# Interface mutations in an antibody Fv directed at a bacterial toxin

Target, a bacterial toxin: MAFYWNEDKNKQLKNQRAISFERIVVAIEEGHLIDVFENPNKEKYQNQLIMIVDIDGYAVCVPCVKEDNGDYFLKTLFPSRKYTKVYDLGGNK

Starting Fv, numbered sequentially along each chain: VH: QITLKESGPTLVKPTQTLTLTCTVSGFSLKSYHVNWIRQPPGKALEWLGVISRSGYKEYNAAFMSRLTITKDNSKNQVVLTMNNMDPVDTATYYCARAYTRGYNNALDYWGQGTLVTVSS VL: DIQMTQSPSSLSASVGDRVTITCKASQDVYKRLAWYQQKPGKAPKLLIYDATSLQTGVPDRFSGSGYGTDFTFTISSLQPEDIATYFCQQNRFFTSTFGQGTKLEIK

Structure prediction before any mutation:
């Protein structure tokens, strides 16, 4: 099982959000993958999953696709105030 | 008090569908993942699958063609359905809660288990 | 699928002995490994999570170590009530695999 991504997108995310896909992978390896769910817009994003990853007490949503070989293609990432509250991440200092 | 309890038939004929219900108390299904595990008599534990707090499901590949896990958060129930039962499926079936805080998916609370015998 | 291989399959030891059980994963599971105790006729009980962390209420004679693929579970001084079968479990993602179990008996 491996994670991979488009490197141009990764560079864009580093510049725009100061979070890279490498940082996501490290967090997952450290046990900070909190939940996974299917993208609710199944018409547009069929077979897309959203990983909820705890980055320094804040929920980061990571849309991805699970490949037939068990690898995960990471599409993008965005921090979420909503899911930070839903998963009570900021309450554990 | 956190509890999980498995309920359903204890005797099933080959080819029939097994349906087991895990009823939980003392925690919310919106906040914790629930796993199903089985143990054939005298044998090792066998992970069957999980339903996440959000309703996402993962199954053991060996069983995924005939296994379905669902839940009803308002009824505090998680339901296992296994089609086309065979005598080799005779086992004690457990539901167990995954601890999601502290970044741990270990199974901190288990039901007592229910023995399901598959025979003609 | 990640395979978990436990060693030994059974062992016999005296009260007061140090007992060691190992678990080997076919792939890197990082720290995502748990240890369970199961007494006859009972559901498993979680002892150790994330390879080294002791579950609340578990005596400190139980410990775990390891990271990646090679894991060790230790009972520092065996007690009569420790007669049980012990299982490891990988939980790297939401999927899990259990080891075959180690049956522990008292001489």
């Amino acid at each position: 099982m491996a994670f991979y991504w488009n490197e141009d997108k990764n560079k864009q995310l580093k510049n725009q959000r100061a979070i890279s896909f490498e940082r996501i992978v490290v967090a997952i390896e450290e046990g900070h993958l909190i939940d996974v769910f299917e993208n609710p817009n199944k018409e547009k994003y069929q077979n897309q999953l959203i990983m909820i990853v705890d980055i320094d007490g804040y929920a980061v949503c990571v849309p991805c696709v699970k490949e037939d070989n068990g690898d995960y293609f990471l599409k993008t990432l965005f921090p979420s105030r909503k899911y930070t509250k839903v998963y009570d991440l900021g309450g554990n200092k | 008090q956190i509890t999980l309890k498995e309920s359903g038939p204890t005797l099933v004929k080959p080819t029939q569908t097994l349906t087991l219900t895990c009823t939980v108390s003392g925690f919310s299904l919106k906040s914790y993942h629930v796993n199903w595990i089985r143990q054939p008599p005298g044998k090792a534990l066998e992970w069957l699958g999980v339903i996440s707090r959000s309703g996402y499901k993962e199954y053991n590949a060996a069983f995924m063609s005939r296994l379905t896990i669902t839940k009803d958060n308002s009824k505090n129930q998680v339901v296992l359905t296994m089609n086309n039962m065979d005598p080799v499926d005779t086992a004690t079936y457990y539901c167990a809660r995954a601890y999601t805080r502290g970044y741990n998916n270990a199974l901190d609370y288990w039901g007592q288990g229910t023995l399901v015998t598959v025979s003609s | 699928d990640i395979q978990m291989t436990q060693s030994p399959s059974s062992l016999s030891a005296s009260v007061g002995d140090r007992v060691t059980i190992t678990c080997k994963a076919s792939q890197d599971v990082y720290k995502r490994l748990a240890w369970y105790q199961q007494k006859p006729g009972k559901a498993p009980k979680l002892l150790i999570y994330d390879a080294t962390s002791l579950q609340t209420g578990v005596p400190d004679r139980f410990s775990g170590s390891g990271y990646g693929t090679d894991f060790t579970f230790t009972i520092s001084s065996l007690q009569p009530e420790d007669i049980a079968t012990y299982f490891c479990q990988q939980n790297r993602f939401f999927t899990s695999t259990f080891g075959q179990g180690t049956k522990l008996e008292i001489k």

All structures and effects described here come from comparing computed models, and none is measured.

## Heavy-chain CDR-H2 and CDR-H3

Heavy Y56N replaces a tyrosine lying against target Val36 and Leu49 in the starting design, the initial reference. With Y56N in place, predicted binding falls sharply. The model finds no reliable bound arrangement, perhaps because a small polar amide cannot cover these hydrophobic strand residues.

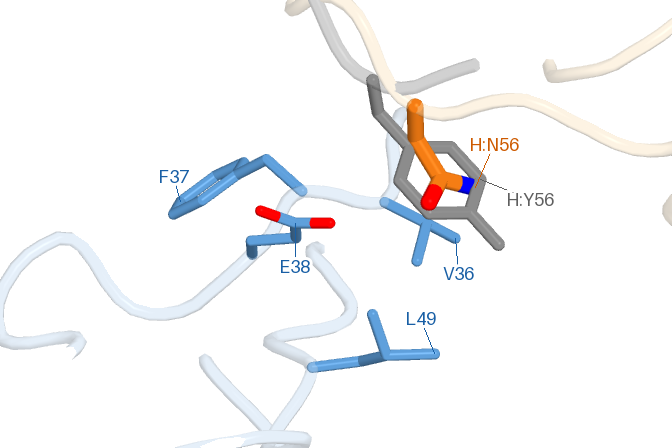
Heavy Y56N near target Val36 and Leu49, with the old side chain gray, the new one orange and target residues blue. The close-ups each come from a single predicted structure, whose polar contacts are dashed; a bond that most other predictions lack is treated as absent in the text.

Heavy Y103S removes a ring resting on target Ile34. Bearing this mutation, the Fv is predicted to bind about as strongly, and the reference stands. Serine only grazes target Gly31, suggesting that the ring contributes little.

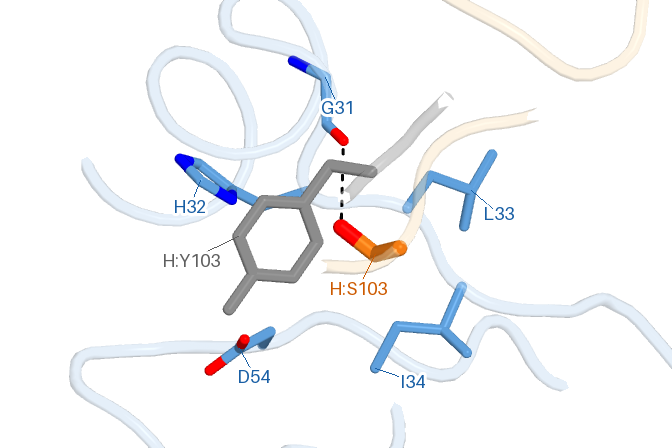
Heavy Y103S with target Gly31 through Ile34.

Heavy S54D alters a serine that hydrogen-bonds to target Asp35 and the Val36 backbone and contacts Phe37. Should it be adopted, the target is expected to be held far more weakly. The placement becomes uncertain, plausibly through repulsion between the new carboxylate and target Asp35.

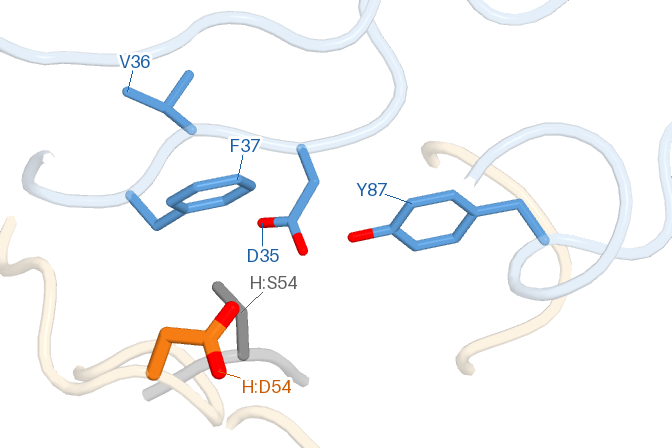
Heavy S54D beside target Asp35, Val36 and Phe37.

## Light-chain CDR-L3

Light F94S removes a ring contacting target Asp35 and Val36. Where it is made, modelled affinity is roughly preserved, and the reference is retained. Serine brushes target Tyr72, while new contacts of heavy Tyr103 with target Val36 and light Phe93 with target Met51 may offset the loss.

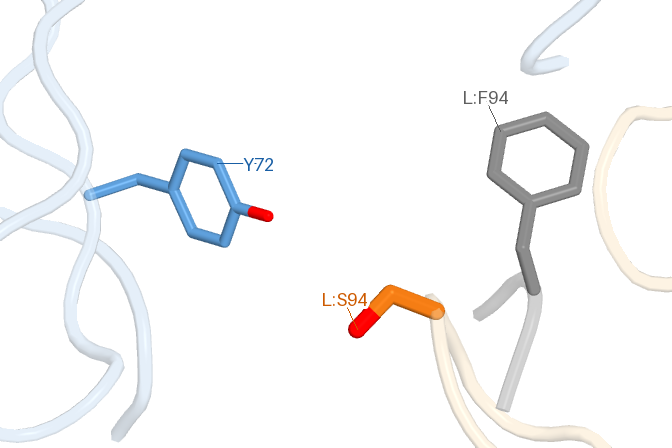
Light F94S near target Tyr72, with the old binder superimposed on the new pose.

Light F93I replaces a ring seated against target Met1, Phe3 and Ile28. With isoleucine in place, computed binding stays about level. It still meets target Phe3 and Ile28, which apparently provides enough hydrophobic contact.

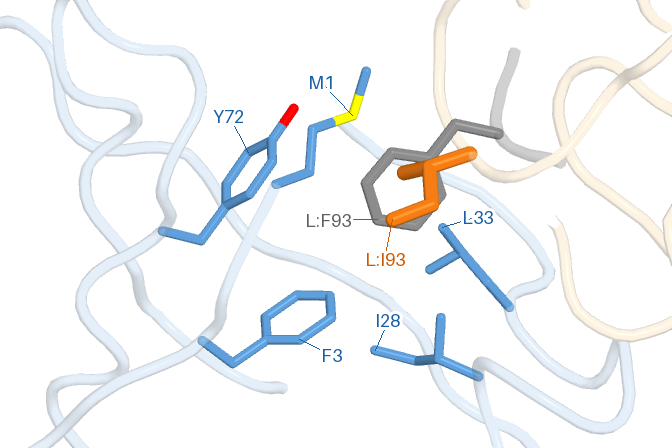
Light F93I among target Met1, Phe3 and Ile28.

Light F93Y adds a hydroxyl to the same ring. This variant is predicted to bind with essentially unchanged strength. Tyrosine keeps the contacts with target Met1, Phe3 and Ile28, and its hydroxyl seems to add nothing. The reference retains light Phe93.

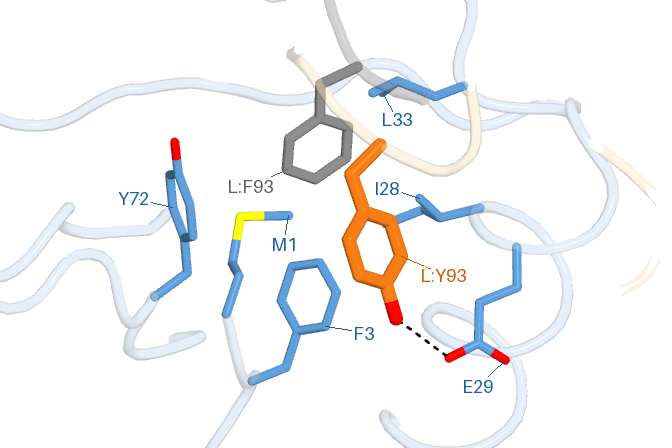
Light F93Y among target Met1, Phe3 and Ile28.

## CDR-L1 and CDR-H2

Light R32Y replaces an arginine resting against target Gly31. Should it be adopted, the predicted hold on the target will be weaker. No dependable pose emerges, so the cause is unclear, although a rigid ring may fit less readily than a flexible, charged chain.

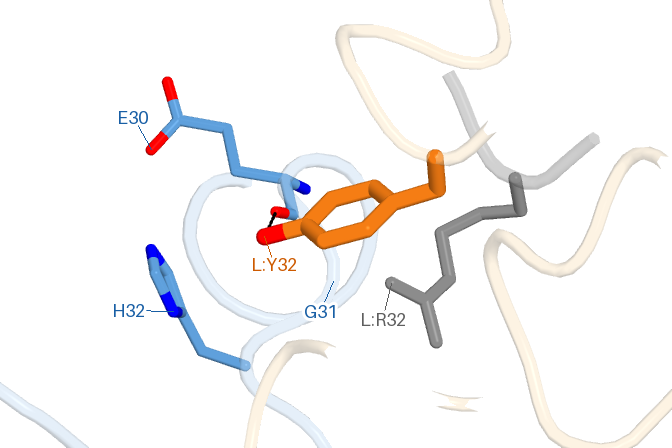
Light R32Y beside target Glu30, Gly31 and His32.

Heavy Y56V exchanges the ring over target Val36 and Leu49 for a branched aliphatic group. Here, computed affinity drops steeply. The complex cannot be modelled with confidence, suggesting that hydrophobicity without the reach of tyrosine is insufficient.

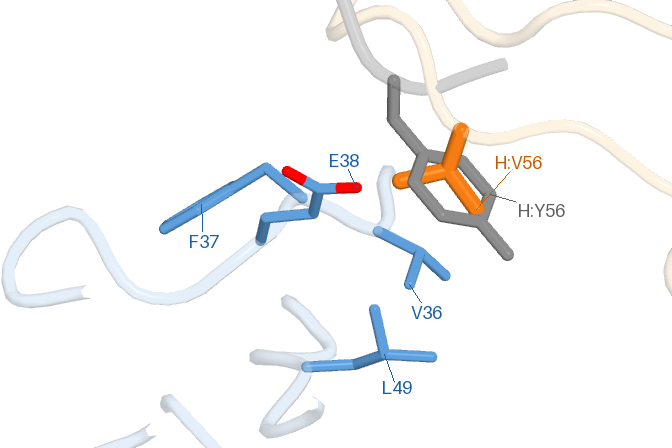
Heavy Y56V near target Val36 and Leu49.

Light K31A shortens a lysine in marginal contact with target Glu30. With K31A in place, predicted binding stays about level, and the mutation is not kept. Alanine makes no persistent contact, implying that the lysine contributes little in this setting.

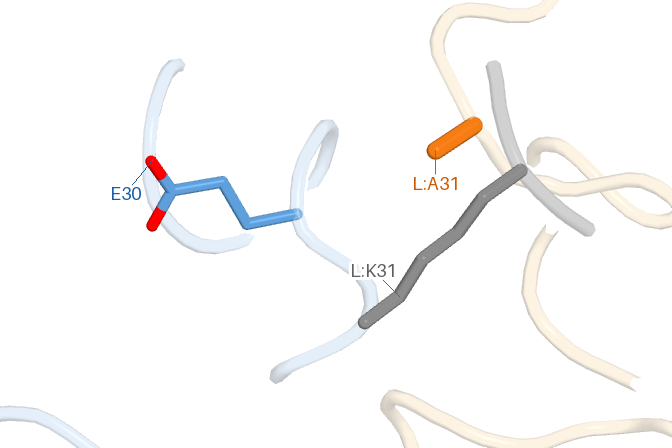
Light K31A near target Glu30.

Light Y30K replaces a tyrosine leaning on target Glu29, a helix residue. Bearing lysine, the Fv binds with similar modelled strength, leaving the reference unchanged. Lysine maintains the contact, and light Arg92 gains a salt bridge to the same glutamate, possibly compensating for the ring.

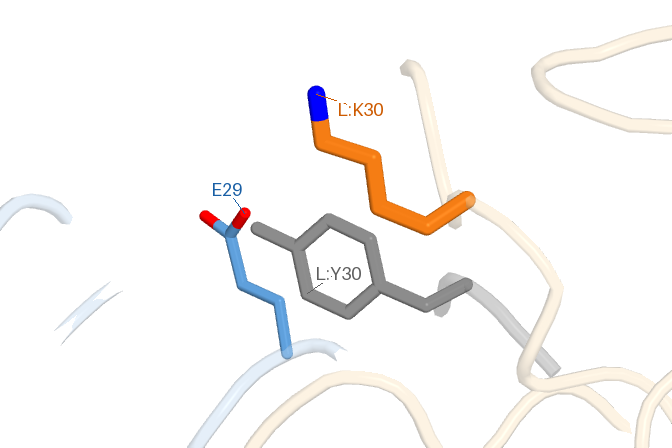
Light Y30K beside target Glu29.

Heavy S54T adds a methyl group to the serine bonded to target Asp35 and the Val36 backbone. Should it be adopted, the target is expected to be held much more weakly. Although the hydroxyl survives, no reliable pose is found. Together with S54D, this suggests a site with little room beyond serine.

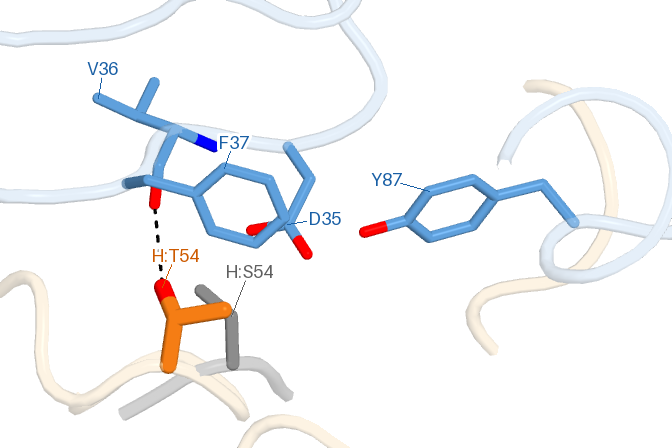
Heavy S54T beside target Asp35, Val36 and Phe37.

Heavy S52L replaces another serine that hydrogen-bonds to target Asp35. Where it is made, predicted affinity climbs, and this variant becomes the reference. Leucine lies against target Val36, and covering that nonpolar side chain is probably worth more than a hydrogen bond for which water competes.

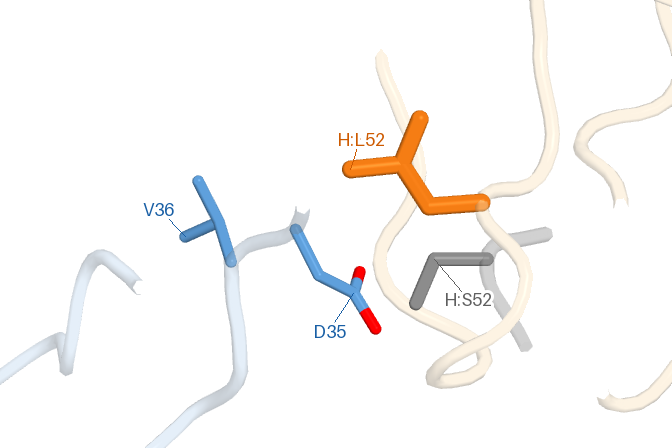
Heavy S52L with target Asp35 and Val36.

Light Y30K is now made alongside heavy Leu52, where light Tyr30 both touches and hydrogen-bonds to target Glu29. With Y30K in place, computed binding again stays about level, and tyrosine is retained. Lysine keeps the contact without the hydrogen bond, a loss perhaps balanced by a new salt bridge from light Arg92 to that glutamate.

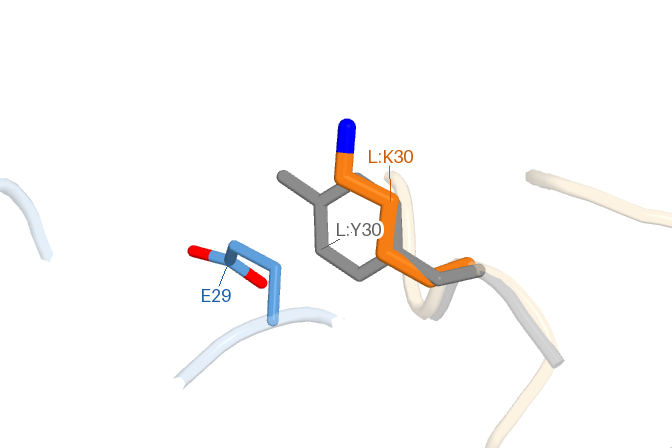
Light Y30K next to target Glu29.

Heavy Y56L puts a larger aliphatic group than valine in place of the ring spanning target Val36 and Leu49. Bearing it, the Fv is predicted to bind far less strongly, so tyrosine stays. Leucine reaches target Val36 but loses Leu49. As with asparagine and valine, the likely deficit is a long, flat surface able to cover both.

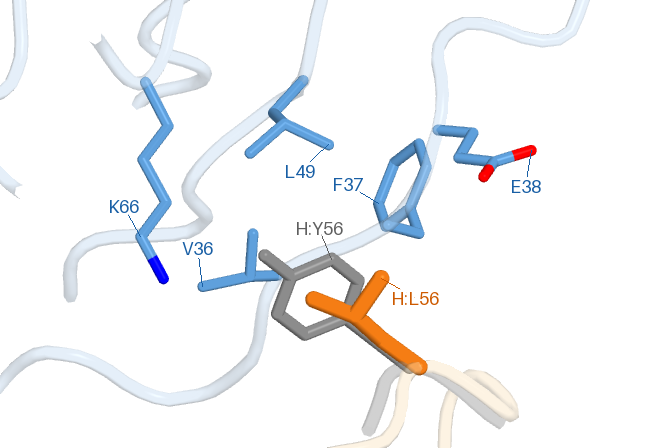
Heavy Y56L near target Val36 and Leu49.

## The CDR3 loops around target Leu33

Light F94L replaces a ring that, in the current reference, contacts target Leu33, Asp35 and Val36. On its adoption, the target is predicted to be held far more tightly, and the variant becomes the reference. Leucine keeps the contacts with target Leu33 and Val36. Elsewhere, light Lys31 meets target Glu30, light Arg92 hydrogen-bonds to the target Met1 backbone, and light Phe93 reaches target Met51. A smaller hydrophobe may let the light chain settle while preserving packing that serine, tested on the earlier reference, cannot supply.

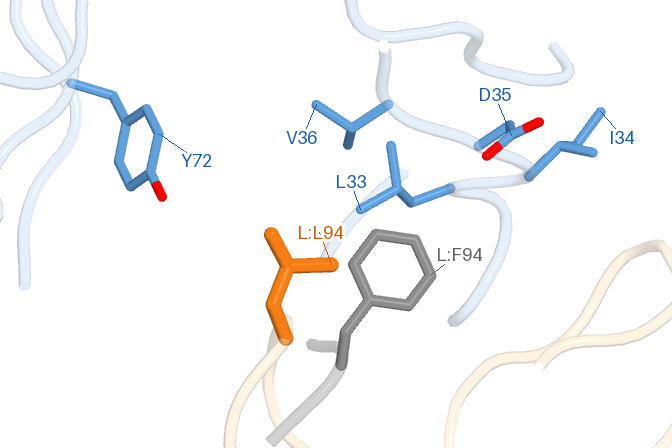
Light F94L with target Leu33, Asp35 and Val36.

Heavy Y103A truncates a tyrosine that now only skims target Gly31 and His32. Where it is made, modelled affinity climbs, and the mutation is kept. Alanine rests against target Leu33, and their backbones form a hydrogen bond. Heavy Asn104 bonds to the target Ile28 backbone and contacts target Gly31, whose backbone also bonds to heavy Asn105. Removing the ring probably lets CDR-H3 approach the target main chain. The neutral result with serine may reflect its polarity or the different reference.

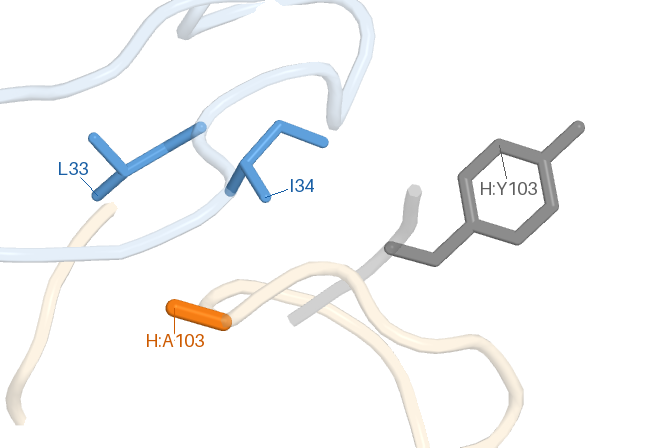
Heavy Y103A near target Leu33 and Ile34, with the old binder superimposed on the new pose.

## The complete interface

The best design combines heavy S52L, heavy Y103A and light F94L. Its interface is modelled with confidence, and its predicted binding is far stronger than that of the starting Fv.

Final sequence: VH: QITLKESGPTLVKPTQTLTLTCTVSGFSLKSYHVNWIRQPPGKALEWLGVILRSGYKEYNAAFMSRLTITKDNSKNQVVLTMNNMDPVDTATYYCARAYTRGANNALDYWGQGTLVTVSS VL: DIQMTQSPSSLSASVGDRVTITCKASQDVYKRLAWYQQKPGKAPKLLIYDATSLQTGVPDRFSGSGYGTDFTFTISSLQPEDIATYFCQQNRFLTSTFGQGTKLEIK

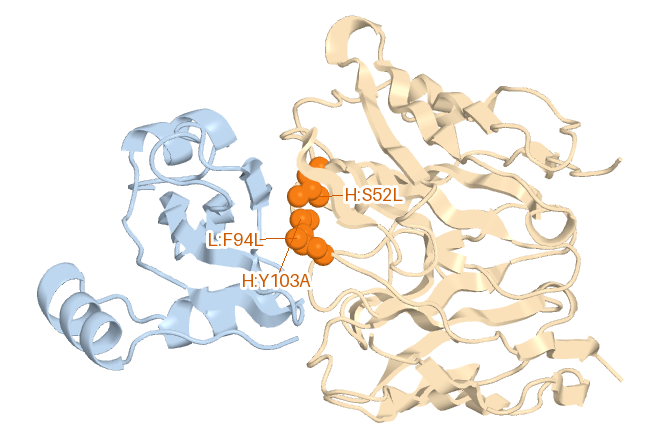
The final complex, with the target pale blue, the binder pale orange and the mutated side chains as orange spheres.

The predictions favor an Fv anchored by CDR-H2 on the target strand bearing Asp35 and Val36. They call for serine at heavy 54 for close hydrogen bonding, tyrosine at heavy 56 to span target Val36 and Leu49, and leucine at heavy 52 for further nonpolar cover. Around target Leu33, they favor compact hydrophobes, leucine at light 94 and alanine at heavy 103, accompanied by CDR-H3 hydrogen bonds to the target backbone.

Light 93 accepts phenylalanine, isoleucine or tyrosine, and light 30 and 31 tolerate the mutations tested. The models disfavor added charge or branching at heavy 54, smaller nonaromatic residues at heavy 56, and tyrosine in place of light Arg32.